Researcher: A tyrosine stands out among the leucines at this site on the flavin prenyltransferase UbiX, offering both an aromatic ring and a hydroxyl.

The target sequence is: MTSELSYTGKPVVVGITGASGSVLGFRLIKELLRISQPVELVMTEKSLQVILEETGLKIGGGSGEDKIDKVIQYLQAPSESRHLLKVYGNHRLDAPPSSGTHLTRGMAIIPCSMGTLGRVATGITDNLVARAADVTMKEHRKLIIVPRESPLNQIHLKNLLTLSQCGVCVIPPVLSFYLMDFNSLEGQINYTVGKVLDQLGFEHDLYTRWGAQNDSAAAHKRPADAGPVISHTY

The starting minibinder, 73 residues long, is: SNDEAIELLKAIKDTFQQDQEQIDQILEILEQDNLSDEEKQQAIEMLEQIVMESDDVQYALFLIVTIQMLRNS

Predicted starting complex, target first:
């Protein structure tokens, strides 16, 4: 049978970096594979340690094909979705996401470490995640950054503002803890991944959209005064 | 959307209890029936000034999210 994809589309580049919250990146990949969207995954060396600590998943070592298998098994994704996933090391400046002529749907860095943020905000392209982000920006494709750091400092904030002013979409997962429907770990996942999918232009059912006027949404609409309550900064 | 940005800004105002008068002025601009592009840009610039002057990084970060919601609406 042909390897021609019936679910074809330009791939989404997903960068998983060495910030806490690896589950956010993997949940995004699972949702993309579920809708037959090709994914090009880049994991930084530091992310492999964080992934191991947070999930028990040991990805390091082995071939690129072995890494694909490990991710597919961890996601409990159908075996038929395996061909949609490519995995590249962060050192692979020769990989397709490094080239503007390689067409993509856009890129999400999820979670984004403050070191990766700094590289992207200053145009340093010395690794694949940073180079792919730079290519995504210069080719006028959607770049989404999901920053994870606590506490943030003023340099981190300046870098985030700089990228936001360049049209990069910043989605801080900590915001979900201040929203009534998203003030749990699962809520943080659903909010963050759902917003990334929105920015990439994909339909999803990870949450009921606020302000929806159909009968089912209206029956469960929360009052505006039941919005986020913040009891501390993080 | 503008509606999402307004709701977030109200939540930020209630939660952080900072810049109450400035945020009220911004909300008055944003809640007008016939909000012009120039008026929306004015509200964005007012929010950006708060971000640049704030020493509360979490608060400023949520204002950045508000700004990008306004730009994308």

Modeller: All structures and binding changes here are predictions, with nothing measured.

Researcher: How would Glu4Arg, in the binder's first helix, change its engagement with the target?

Modeller: It greatly weakens predicted engagement. Glu4 forms a salt bridge with target Lys195, and with arginine the binder has no reliable placement. Putting a positive charge opposite that lysine probably turns attraction into repulsion. The starting design remains the incumbent.

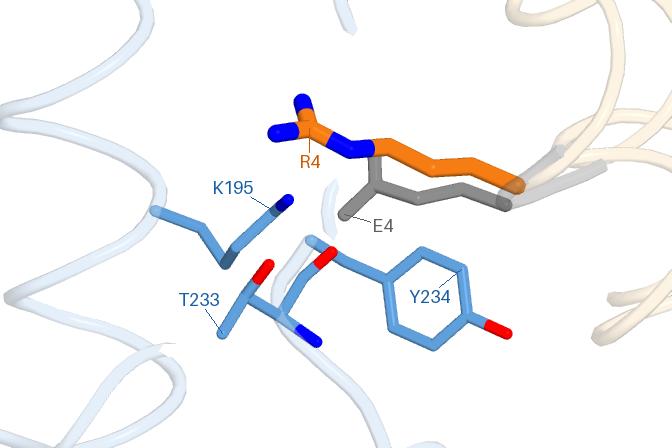
Glu4Arg is shown near target Lys195, with the old side chain gray, the new one orange and target residues blue. Only one of the repeated predictions is pictured each time, with dashes for its possible hydrogen bonds; the description keeps to bonds found in a majority of the models.

Researcher: Should Phe62Leu, in helix 4, go into the affinity-maturation round?

Modeller: Yes; it boosts predicted binding and is kept. Phenylalanine lies against target Val174, Leu175 and Tyr178, while leucine retains only Tyr178. However, binder Glu7 now reaches target Leu179, and binder Phe16 meets Tyr178. The smaller side chain may let helix 1 settle closer.

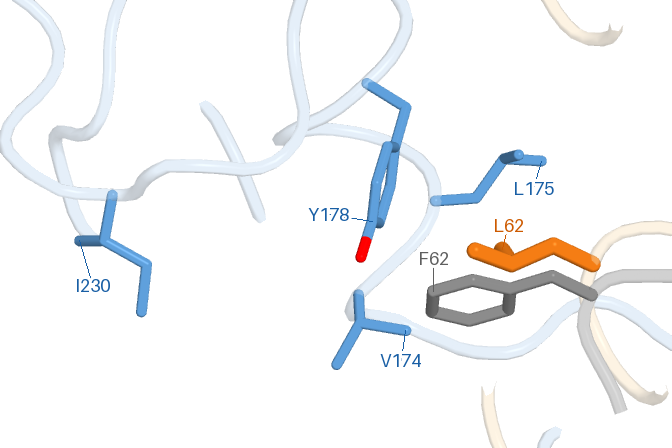
Phe62Leu is shown with target Val174, Leu175 and Tyr178.

Researcher: Suppose I claim that Leu61Trp, next door, binds about as well as the incumbent. True or false?

Modeller: False; it is predicted to bind far worse and is dropped. Leu61 nestles against target Leu152 and Pro172, whereas the tryptophan candidate has no dependable pose. The double ring is probably too large for that space.

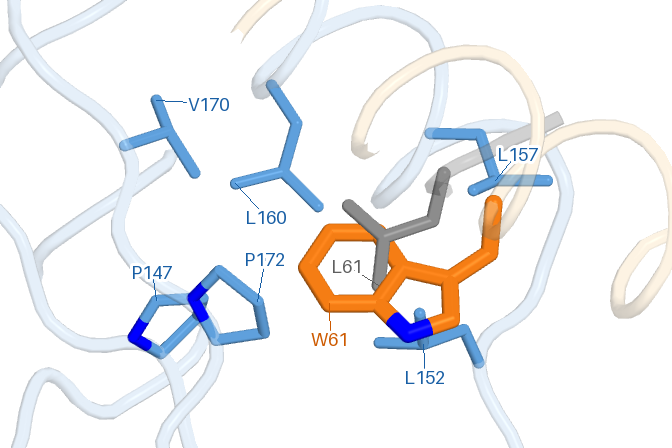
Leu61Trp is shown with target Leu152, Leu160 and Pro172.

Researcher: Should I prioritize Gln58Lys, also in helix 4, when choosing binders to make?

Modeller: No, leave it out; predicted binding falls. Glutamine hydrogen-bonds to target Tyr178, which lysine only grazes. Binder Val57 also loses contact with target Gln154, and binder Leu61 with target Leu152, suggesting that the long, positive side chain unsettles its neighbours.

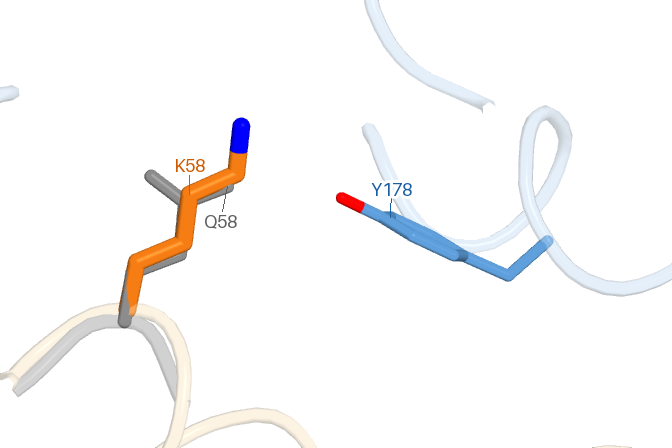
Gln58Lys is shown beside target Tyr178.

Researcher: True or false: Ser54Asn, in the loop before helix 4, strengthens binding.

Modeller: False; modelled binding gets weaker, so serine stays. Serine only brushes target Gln154. Asparagine brings a backbone hydrogen bond to that residue, but binder Val57 stops resting against it. The new bond may not repay the lost packing.

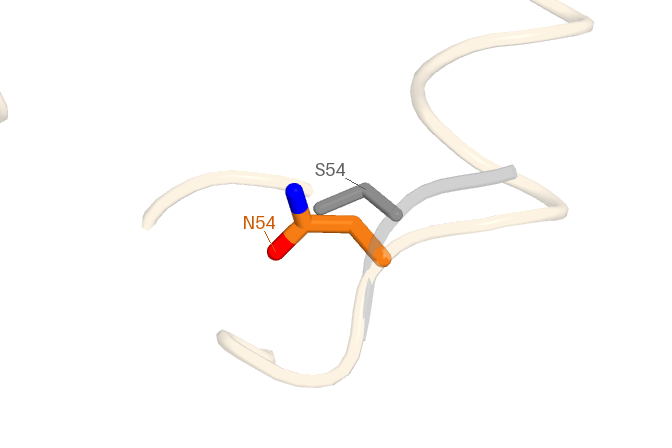
Ser54Asn is shown with no target residue close enough to draw.

Researcher: Would Gln58Glu outperform the incumbent?

Modeller: Yes, it is predicted to, and it becomes the incumbent. Glutamine's hydrogen bond to target Tyr178 disappears, and glutamate has no lasting target contact in this candidate, so the contacts don't explain the gain. Given the lysine result, a preference for negative charge here is plausible.

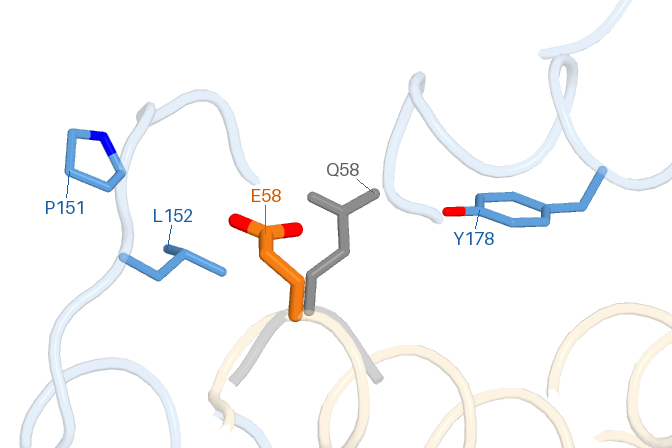
Gln58Glu is shown with target Pro151, Leu152 and Tyr178.

Researcher: How would Thr15His, in helix 1, change engagement?

Modeller: It leaves predicted engagement about the same and is not adopted. Both side chains lean on target Tyr178, so the ring seems to add little over threonine. Binder Glu4 loses a contact with target Leu179 at no evident cost.

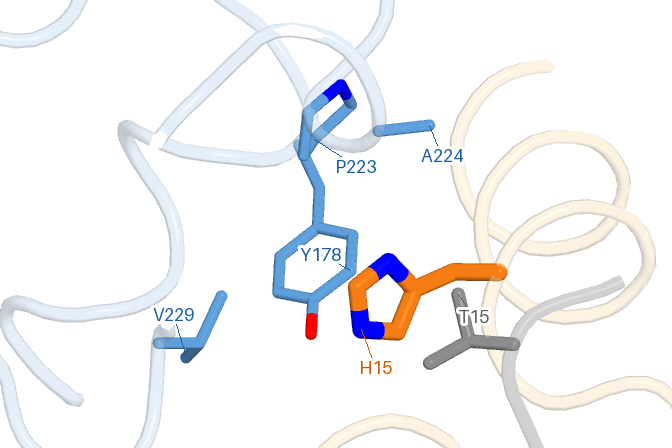
Thr15His is shown with target Tyr178, Pro223 and Val229.

Researcher: Should Glu48Asn in helix 3, together with Val65Ile, Gln68Arg and Arg71Trp in helix 4, go into affinity maturation?

Modeller: No; the set severely undermines predicted binding. In the incumbent, Val65 sits against target Pro172 and Leu175, while Gln68 lies along target Cys169 and Val170 and hydrogen-bonds to the latter's backbone. Binder Glu48 and Arg71 skim target Gln165, with Arg71 also near Ser164. The candidate cannot be placed reliably. Larger side chains may crowd the target's strand, but no single replacement can be blamed.

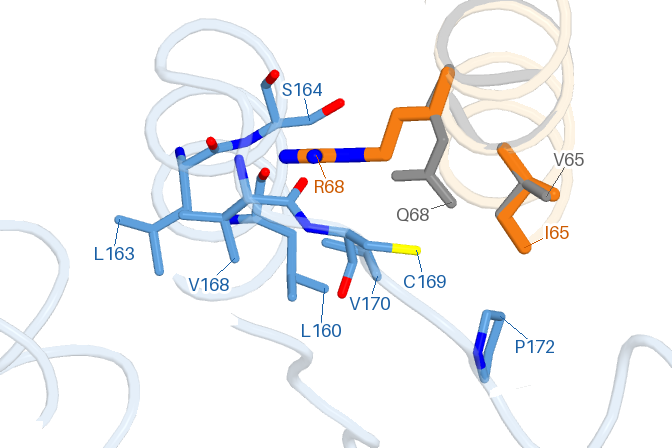
Gln68Arg and Val65Ile are overlaid on the incumbent's pose, near target Cys169, Val170 and Pro172.

Researcher: Take Asp55Thr in the loop, with Glu58Ile, Leu61Phe and Asn72Leu in helix 4. Is it true that this candidate and the incumbent bind about equally?

Modeller: No; it is expected to bind far worse and is discarded. Binder Asp55 and Asn72 lightly touch target Gln154 and Gln199 respectively, Glu58 has no stable partner, and Leu61 rests on target Pro172. After the replacements, no convincing pose emerges. An aromatic ring at 61 or the lost charge at 58 could be responsible, but their effects aren't separated.

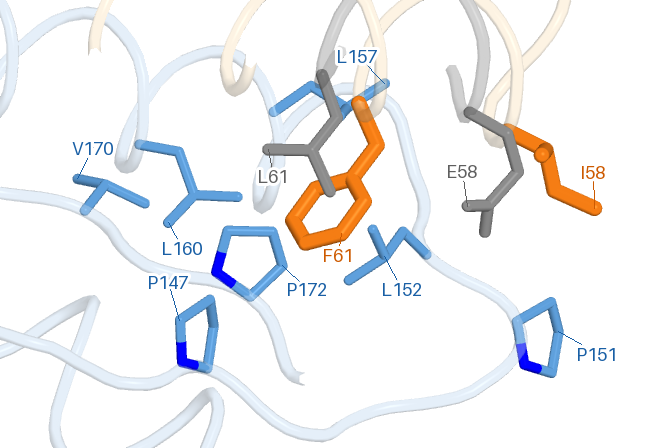
Leu61Phe and Glu58Ile are shown with target Pro151, Leu152 and Pro172.

Researcher: Should I prioritize Asp3Glu, near the start of helix 1?

Modeller: There is no particular reason to; predicted binding is essentially unchanged, and aspartate stays. It lies against target Trp210, which the longer glutamate hardly meets, while binder Ser54 gains a backbone hydrogen bond to target Gln154. The charge is conserved, and these differences may cancel.

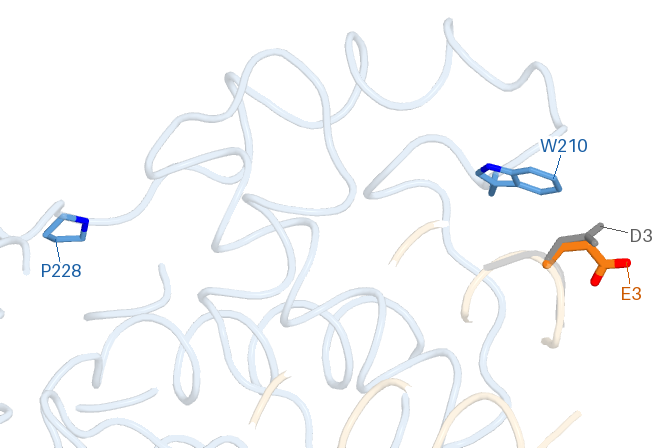
Asp3Glu is shown with target Trp210 and Pro228.

Researcher: True or false: combining Glu7Arg in helix 1, Gln20Asp in helix 2, and Val57His and Ala60Gly in helix 4 strengthens binding.

Modeller: True; computed binding improves, and all four carry forward. Arg7 keeps glutamate's contact with target Trp210, and adds both packing against Leu179 and a hydrogen bond to its backbone. His57, like valine, lies against target Leu152, Asn153 and Gln154. It gives up Leu157 but hydrogen-bonds to Gln154 and the Leu152 backbone.

Gly60 loses most of alanine's contact with target Leu157, binder Ile64 picks up target Leu160, and position 20 has no consistent contact either way. The new hydrogen bonds plausibly help, though no replacement is tested alone.

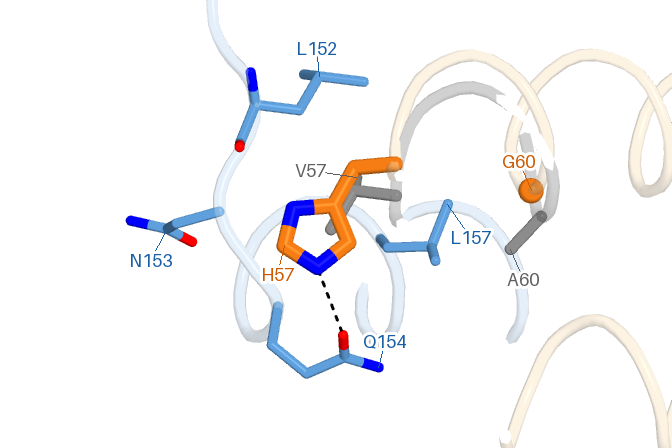
Val57His and Ala60Gly are shown with target Leu152, Asn153, Gln154 and Leu157.

Researcher: Would Met52Leu, in helix 3, outperform the incumbent?

Modeller: No, the two are predicted to roughly tie, so methionine stays. Leucine sits against target Leu161, which methionine only skims, but the closer contact brings no evident advantage.

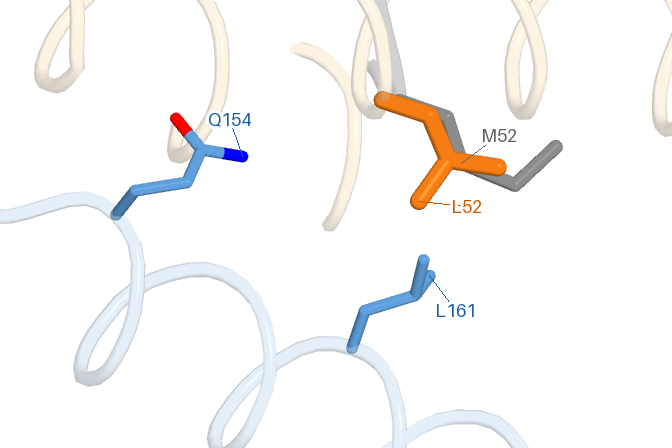
Met52Leu is shown with target Gln154 and Leu161.

Researcher: How would Leu70Val, late in helix 4, change engagement?

Modeller: It strengthens predicted engagement and joins the incumbent. Neither side chain holds a contact with the target. Nearby, though, binder Gln68 and Arg71 gain hydrogen bonds to target Ser164, and Gln68 also settles against it. The effect is presumably indirect, with the smaller, branched valine adjusting how this end of the helix sits.

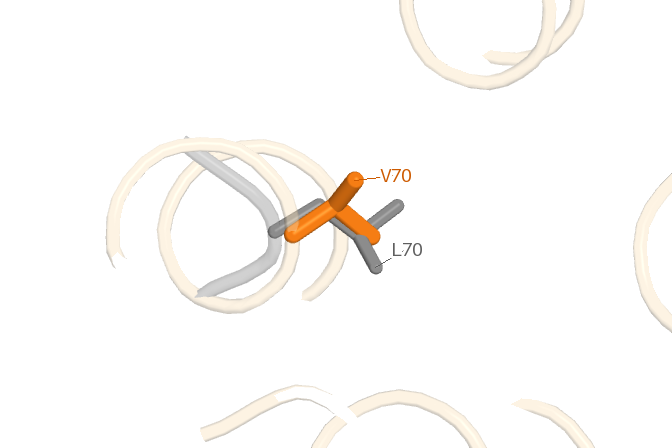
Leu70Val is shown with no target residue near enough to draw.

Researcher: Should Glu21Pro, in helix 2, go into affinity maturation?

Modeller: It is optional; predicted binding seems unaffected, and the incumbent keeps glutamate. Neither residue engages the target steadily. Binder Leu8 gains contact with target Tyr178, and binder His57 with target Leu157, without apparent benefit.

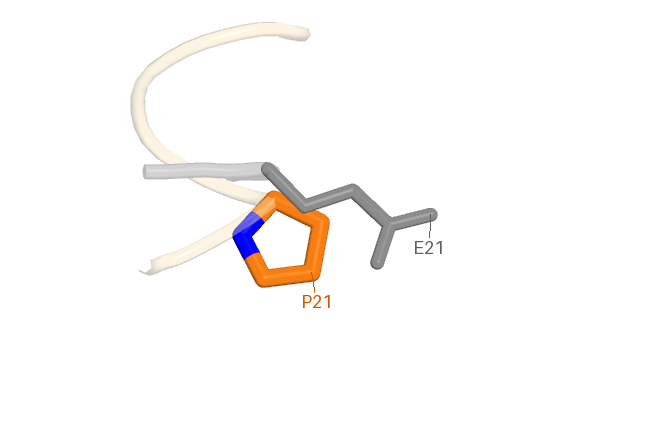
Glu21Pro is shown with no target residue within drawing range.

Researcher: My claim is that Leu61Tyr and the incumbent bind about equally. True or false?

Modeller: False; predicted binding is far worse, so leucine stays. Tyrosine keeps the contacts with target Leu152 and Pro172, adds Pro147, Leu160 and Val170, and hydrogen-bonds to the Pro147 backbone. Binder Leu8 gains contact with target Tyr178, but Glu58 loses the hydrogen bond it makes to that residue in the current incumbent. As with tryptophan, and possibly phenylalanine, the ring probably crowds the site. More contacts need not mean a better fit.

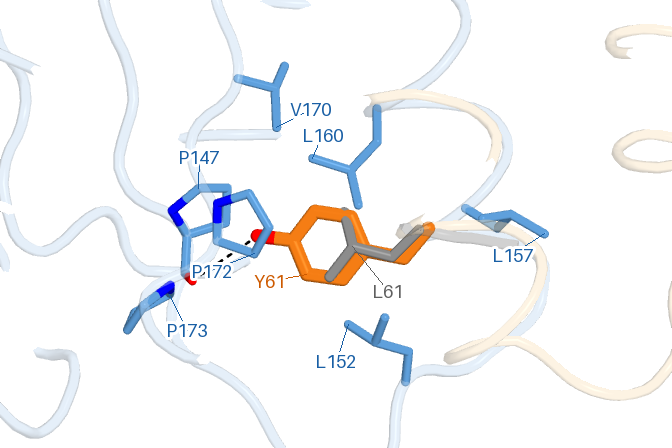
Leu61Tyr is shown with target Pro147, Leu152, Leu160, Val170 and Pro172.

Researcher: Which design comes out best overall?

Modeller: The one carrying Glu7Arg, Gln20Asp, Val57His, Gln58Glu, Ala60Gly, Phe62Leu and Leu70Val. It is predicted to bind far better than the start, with a confidently modelled interface.

Its sequence is: SNDEAIRLLKAIKDTFQQDDEQIDQILEILEQDNLSDEEKQQAIEMLEQIVMESDDHEYGLLLIVTIQMVRNS

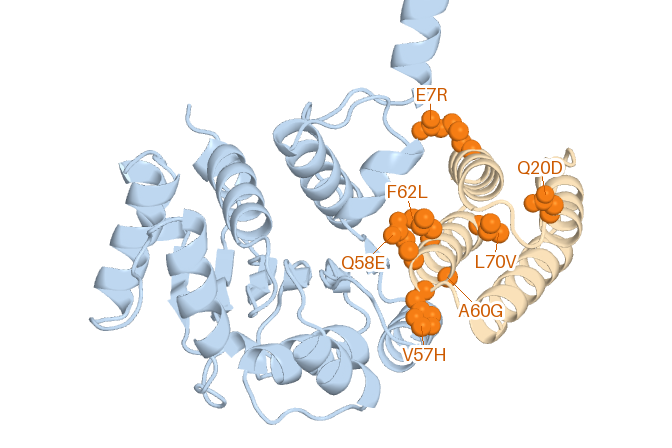
The final complex is shown with the target pale blue, the binder pale orange and side chains that differ from the start as orange spheres.

Researcher: What does this target want from a binder?

Modeller: The predictions favor aliphatic side chains along the middle of helix 4. Binder Leu61 meets target Leu152 and Pro172, Leu62 meets Leu175 and Tyr178, Ile64 covers Leu157, Leu160 and Leu161, and Val65 meets Pro172 and Leu175. From helix 1, binder Ala11, Thr15 and Phe16 gather around target Tyr178.

Around that core, they favor polar partners: binder Glu4 for target Lys195, Glu58 for Tyr178, Gln68 for Ser164 and the Val170 backbone, and Arg71 for Ser164, apparently helped by valine at binder position 70. Binder Arg7 and His57 bond to the target's backbone, though their support comes only from a combined candidate. The predictions argue against aromatic rings at binder position 61, positive charge at 4 or 58, and asparagine at 54, and they prefer leucine to phenylalanine at 62.